Mutations in a nanobody directed at bacterial quercetin 2,3-dioxygenase

Target sequence: MSPFRKPGRLGEGRGGTHLCPDGREKPMKTTIRKADERGAANFGWLDSRHSFSFGDYFDPAHMGFGPLRVINEDRVAPGGGFPTHPHRDMEIISYVLDGGLAHKDSTGAAGVVRPGDVQRMTAGTGVRHSEFNASDAEPAHFLQIWILPAQTGLEPGYEQKHFTPEELRGRLRLIAAPQGRDGALRIHQDAEVYATRLDRGETIRRPLAEGRGAWVQVARGALNVNGAALSAGDGLAATGPGELIIESAGEAEALLFDMAL

Starting nanobody sequence: EVQLVESGGGLVQPGGSLRLSCTASGMISRNNDMGWYRQAPGNQRELAATIYLGGSTNYADSVKGRFTISRDKNTVYLQMNSLKPEDTAVYYCHLSQLLSFRGNEDYWGQGTQVTVSS

Structure prediction before any mutation:
Amino acid sequence: MSPFRKPGRLGEGRGGTHLCPDGREKPMKTTIRKADERGAANFGWLDSRHSFSFGDYFDPAHMGFGPLRVINEDRVAPGGGFPTHPHRDMEIISYVLDGGLAHKDSTGAAGVVRPGDVQRMTAGTGVRHSEFNASDAEPAHFLQIWILPAQTGLEPGYEQKHFTPEELRGRLRLIAAPQGRDGALRIHQDAEVYATRLDRGETIRRPLAEGRGAWVQVARGALNVNGAALSAGDGLAATGPGELIIESAGEAEALLFDMAL
Amino acid sequence: EVQLVESGGGLVQPGGSLRLSCTASGMISRNNDMGWYRQAPGNQRELAATIYLGGSTNYADSVKGRFTISRDKNTVYLQMNSLKPEDTAVYYCHLSQLLSFRGNEDYWGQGTQVTVSS
Repeated sequence: MSPFRKPGRLGEGRGGTHLCPDGREKPMKTTIRKADERGAANFGWLDSRHSFSFGDYFDPAHMGFGPLRVINEDRVAPGGGFPTHPHRDMEIISYVLDGGLAHKDSTGAAGVVRPGDVQRMTAGTGVRHSEFNASDAEPAHFLQIWILPAQTGLEPGYEQKHFTPEELRGRLRLIAAPQGRDGALRIHQDAEVYATRLDRGETIRRPLAEGRGAWVQVARGALNVNGAALSAGDGLAATGPGELIIESAGEAEALLFDMAL
Repeated sequence: EVQLVESGGGLVQPGGSLRLSCTASGMISRNNDMGWYRQAPGNQRELAATIYLGGSTNYADSVKGRFTISRDKNTVYLQMNSLKPEDTAVYYCHLSQLLSFRGNEDYWGQGTQVTVSS
């Protein structure tokens, strides 16, 4: 027996109502970005998939989401890499899934990003850098993420931190935030980036505030997000307010971006 | 080769308005951002406003609420209202192209003078 259909009834003293006829809140708006519909580039040494318009790939329906401008899933052959090139006024995050990505830049910074490491580069007034597969024997697999800065002309900077699998297990681990709280990397935008590893039976619930958008990027495995099935390479955009419910029936790894829109 | 041609500068009284425009031509990637920077005498060039691919914008704090950037294809506009003497500067059109592993390529116009004086 269905009890409901009480107009304006849930929380007696609550303001504003967006209710369906059966008493539930309106579903949060979501849009799926399918992995196999992404842009693609292959230069022999690089196999890249673009969630948004990038390089020679242009699709007016997929030009970014809020300040999130680029999510490229890259596979770089042993010995391959990106020769020295410039960036300006961009927050760039590297998230390595397999292998290692070596970096050297014009500020004198150098290092290697491996699984569990997350690197942020603030390009600001200008940086030239190169990025190469750290191995001459094994491929590198990583996500390259560009987030628009809140201000241009920032001083260039570089930061790298390590996050263990245990830190990611069964929860959203903050890996980047405007002030770098909770051991996260600092990024210069009103955006929070989380990483997670989910196993069978694990569920994450996260509220999404009004004025915020979320992007869920599946890096490995498969997830359901608010009933939508996503597999590796898929993304989901959601616009608040509402609740994200992320579930897995097996091993999965994902990123969640929570951003001002 | 990308070329940027600005127009719309001039002399205006405090509280007045001007509209700048800039048209980009040449070999322009469809994945580009456009904007306006300004440089007052003795100062470094600084951002006034940018409009990104997809339409989002970024404004310097000093101009928020008074300036509005907009774009129609390869032409970018800056509507400048409630102008103050401190807005006096050469305004430069800027275009940044998002190229795969080549990073950002930046192009600049020749500049147009805006003078706010009684």

The site on the enzyme combines aromatic and nonpolar residues (F43, F54, F58, M63, F82, M90, W146) with charged ones (R69, D74, R88, E131), spread over strands and loops. Both chains are numbered sequentially, without an antibody numbering scheme. All structures and binding effects here are computed, and none is measured. Each candidate is compared with the parent sequence, the best design up to that point, and all mutations are in the nanobody.

The first candidate combines D33Q, G54L and G103P. In CDR1, D33 forms a salt bridge with target R69; G54 in CDR2 grazes target M63, and G103 in CDR3 grazes target H85, P86 and H87. The set is predicted to impair binding severely and yields no reliable pose. Losing the charge or constraining either flexible glycine position could be responsible.

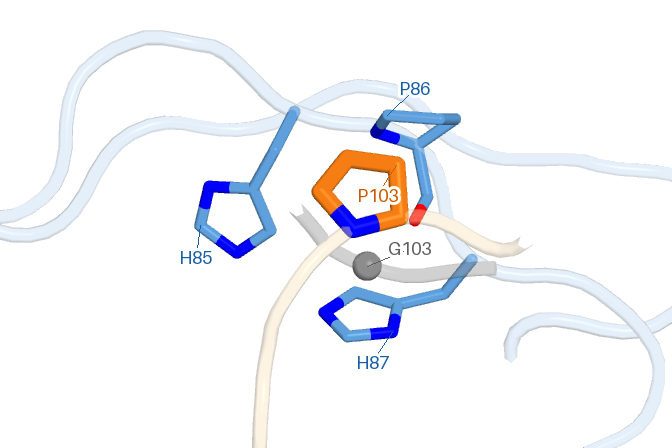
G103P laid onto the parent's pose beside target H85, P86 and H87, with the old side chain gray, the new one orange and target residues blue. Each close-up shows one of several predicted models, with close polar atoms joined by dashes; the text counts only contacts that most of the models share.

The next candidate carries R30K, L53I and S100N. R30 rests on target F58, L53 lies against target M63 and R69, and S100 brushes target F43, F54 and G55. Together these mutations are predicted to impair binding. K30 keeps its partner, I53 trades target R69 for F58, and N100 remains marginal. These small shifts do not identify a cause.

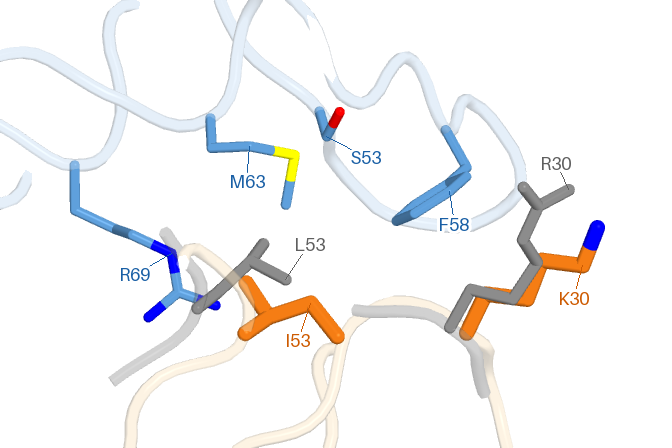
L53I and R30K with target S53, F58, M63 and R69.

Y52R, L53F and L98I change residues that contact, respectively, target L148, target M63 and R69, and target W146. This candidate is predicted to improve binding and becomes the parent sequence. R52 lies on target M63 and hydrogen bonds to the G66 backbone, F53 meets target F58, and I98 reaches target F54 and R69 as well as W146. Nanobody S100 and N104 gain hydrogen bonds, while D33 loses its salt bridge and N31 its contact with target F54. Broader packing and new hydrogen bonds may outweigh the losses, but no single mutation can be credited.

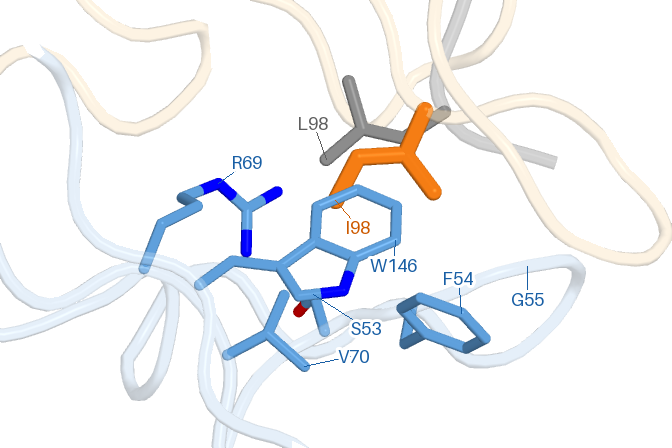
L98I with target F54, R69, W146 and nearby residues.

F53E replaces the ring resting on target F58 with an acidic side chain. Predicted binding is essentially unchanged, and the parent is kept. E53 still lies against target F58, which suggests that this contact does not require an aromatic residue.

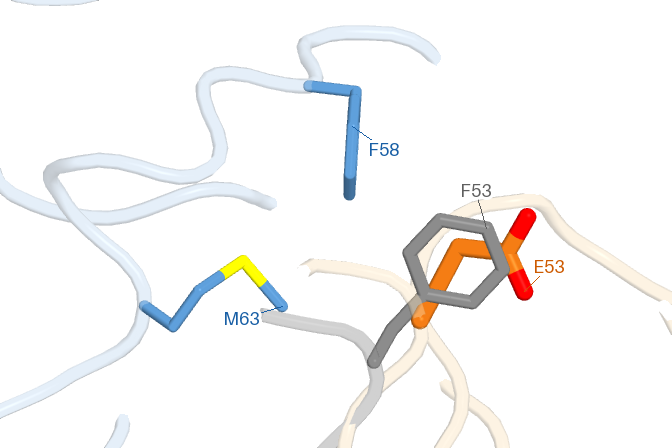
F53E with target F58 and M63.

S96L alters a CDR3 serine that has no persistent contact with the target. The mutation is predicted to improve binding and is carried forward. L96 meets target M90, so the gain plausibly comes from covering a nonpolar side chain with another. The surroundings also adjust: nanobody D33 regains its salt bridge with target R69, although nanobody R52 now sits near that same positive charge. At target R88, nanobody D106 exchanges packing for a backbone hydrogen bond, and E105 loses a salt bridge.

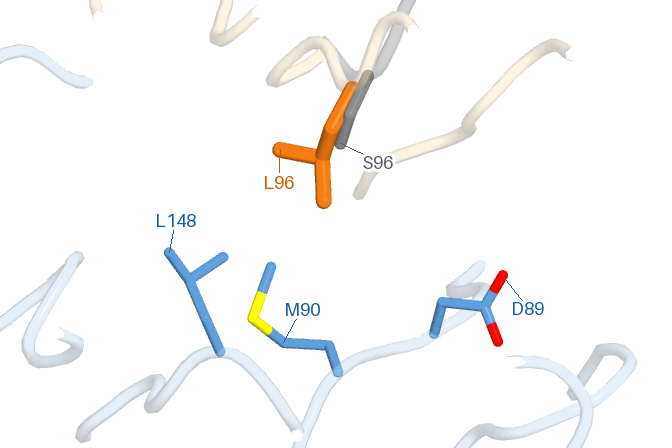
S96L with target D89, M90 and L148.

D33I puts a branched hydrocarbon in place of the aspartate paired with target R69. A large impairment of binding is predicted, and no dependable pose emerges. Isoleucine offers neither charge nor hydrogen bonding to the arginine, which is a likely reason.

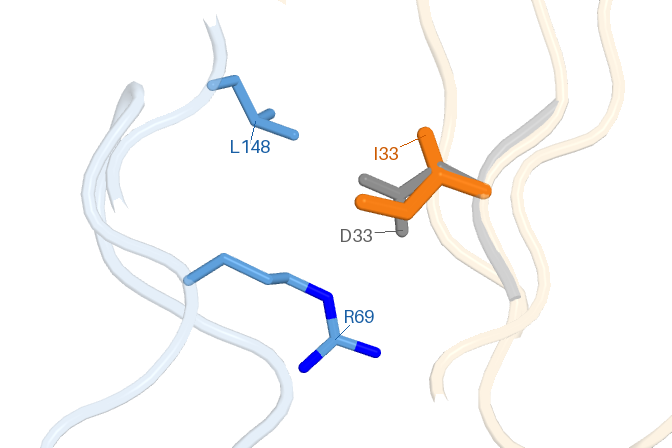
D33I laid onto the parent's pose, with target R69 and L148.

D33S substitutes a small polar residue for the same partner of target R69. It too is predicted to impair binding severely, again without a reliable pose. Since both a nonpolar and a polar neutral residue fare poorly, the carboxylate probably matters. The salt bridge may not be the whole explanation, because an earlier parent kept D33 without forming it.

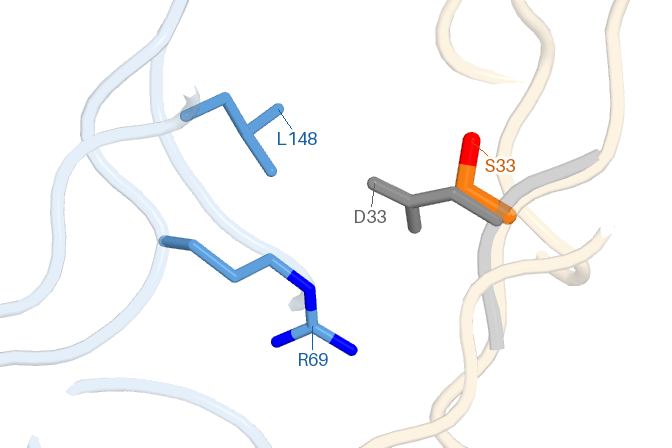
D33S laid onto the parent's pose, with target R69 and L148.

Another candidate combines R52W, R102Y and N104S. R52 hydrogen bonds to the backbone of target M63 and G66. R102 forms salt bridges with target D74 and E131, hydrogen bonds to Q144 and lies against F82 and H85. N104 hydrogen bonds to target P86, H87 and R88, largely through backbone atoms, and touches M90 and W146. The combination is predicted to impair binding greatly, and the complex cannot be placed with confidence. Removing so much polar anchoring is a plausible cause, though the individual effects are unresolved.

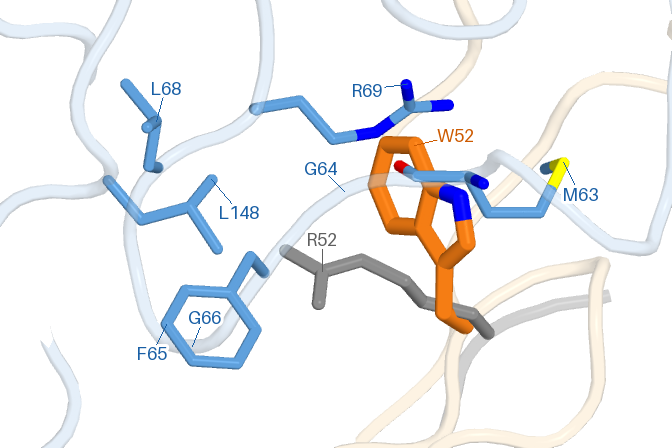
R52W laid onto the parent's pose, with target M63, G64, G66, R69 and nearby residues.

F53I, L96N and F101L alter nonpolar contacts: F53 with target F58, L96 with target M90, and F101 with target F43, W45, F82 and P83. Here the prediction is a large impairment of binding. I53 retains its partner, but N96 leaves target M90 and only grazes R88, and L101 no longer reaches target P83. The salt bridge from nanobody D33 also disappears. Thinner nonpolar packing may explain the result, consistent with the earlier gain from leucine at position 96.

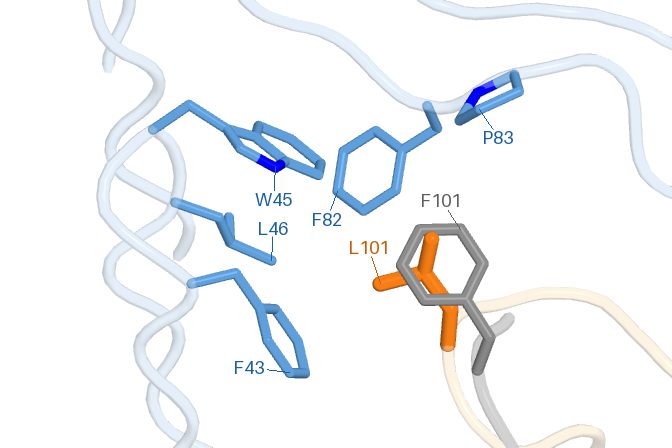
F101L with target F43, W45, L46, F82 and P83.

R102N shortens and neutralizes the residue that pairs with target D74 and E131 and hydrogen bonds to Q144. On its own, it is predicted to impair binding. N102 still touches target F82 and H85 but makes none of those polar interactions, and nanobody S100 loses its hydrogen bond to target D56. This acidic part of the site appears to favor a long, positive side chain.

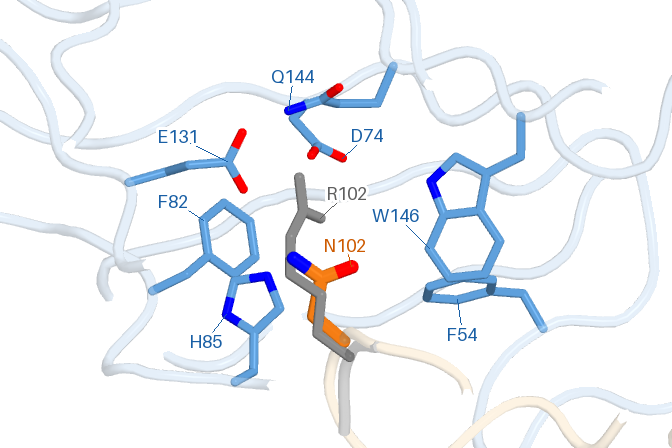
R102N with target D74, F82, H85, E131, Q144 and nearby residues.

R30W and N58L change a CDR1 residue lying on target F58 and a CDR2 residue just within reach of target L261. The pair is predicted to improve binding, giving a new parent sequence. W30 stays on target F58, while nanobody L58 settles against target G66, P67 and L261. Nanobody N31 shifts its hydrogen bonds from target G55 and Y57 to S53 and R69. The added nonpolar contact of the leucine is an appealing explanation, but the tryptophan may also contribute.

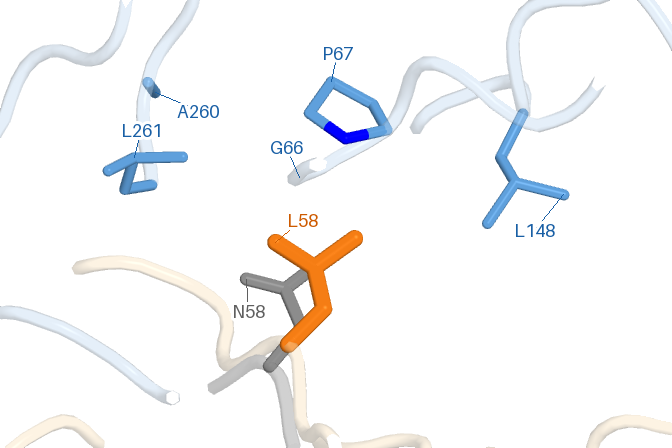
N58L with target G66, P67, L148, A260 and L261.

W30L and I98F follow, affecting the ring on target F58 and the side chain among target F54, R69 and W146. Predicted binding stays about level, so neither is retained. L30 keeps its contact and F98 adds target V70, while nanobody E105 loses touch with target P86. Both positions seem to accept either aliphatic or aromatic residues, unless opposing effects cancel.

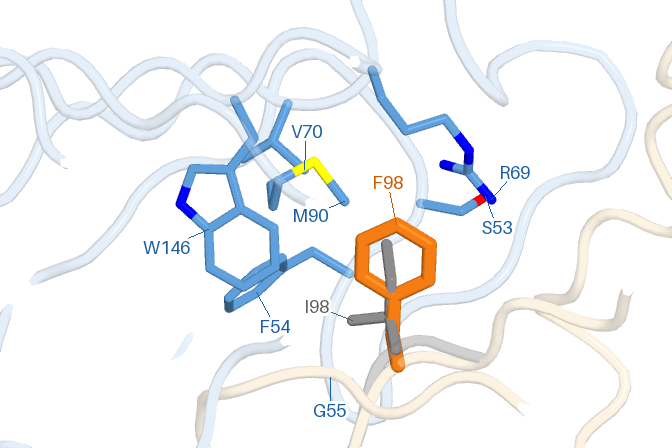
I98F with target F54, R69, V70, W146 and nearby residues.

D33G, F53W and E105R replace the partner of target R69, the ring now touching target F58 and M63, and a glutamate resting on target P86. This candidate is predicted to impair binding severely and has no credible pose. Loss of D33 could suffice, given the single mutations there, so little can be inferred about the other changes.

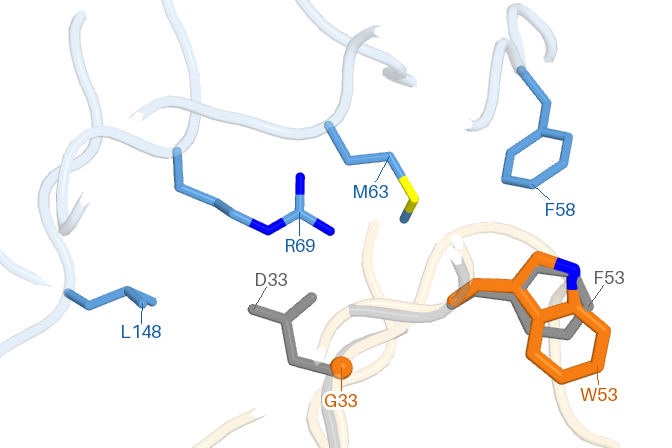
F53W and D33G laid onto the parent's pose, with target F58, M63, R69 and L148.

G103H adds a side chain where glycine lightly touches target H85, P86, H87 and W146. Binding is predicted to be impaired. H103 lies on target P86 and nanobody R102 gains a hydrogen bond to target H87. However, nanobody L99 and E105 lose contact with P86, and N104 loses its backbone pairing with target R88. The added bulk probably displaces a loop that glycine allows to fit closely.

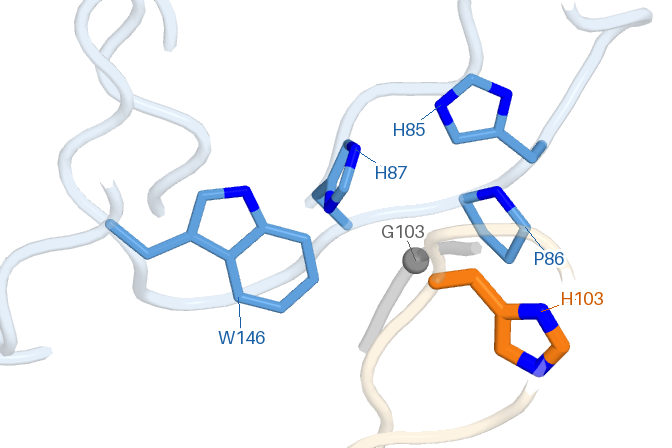
G103H with target H85, P86, H87 and W146.

The best design carries R30W, Y52R, L53F, N58L, S96L and L98I. It has a confidently modelled interface and is predicted to improve binding greatly over the start.

Final nanobody sequence: EVQLVESGGGLVQPGGSLRLSCTASGMISWNNDMGWYRQAPGNQRELAATIRFGGSTLYADSVKGRFTISRDKNTVYLQMNSLKPEDTAVYYCHLLQILSFRGNEDYWGQGTQVTVSS

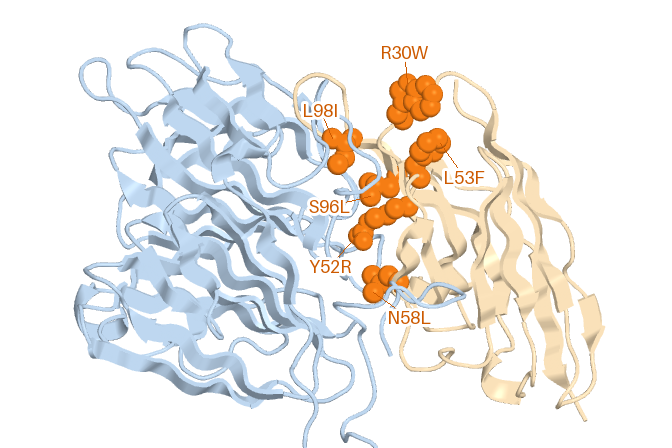
The final complex, with the target pale blue, the nanobody pale orange and side chains that differ from the start as orange spheres.

For this target, the predictions favor nonpolar packing around well-placed charges. Single mutations support nanobody D33 facing target R69, R102 reaching target D74 and E131, L96 covering target M90, and glycine at 103 beside target P86. Evidence from combined mutations is less direct, but is consistent with keeping nanobody R52 and N104 for hydrogen bonds to the target backbone, F101 among target F43, W45 and F82, and L58 against target P67 and L261. Nanobody positions 30 and 98 appear to accept sizeable nonpolar residues of different shapes, and position 53 tolerates glutamate as well as phenylalanine. The predictions argue against neutralizing D33 or R102, adding bulk at 103, and returning to a small polar residue at 96.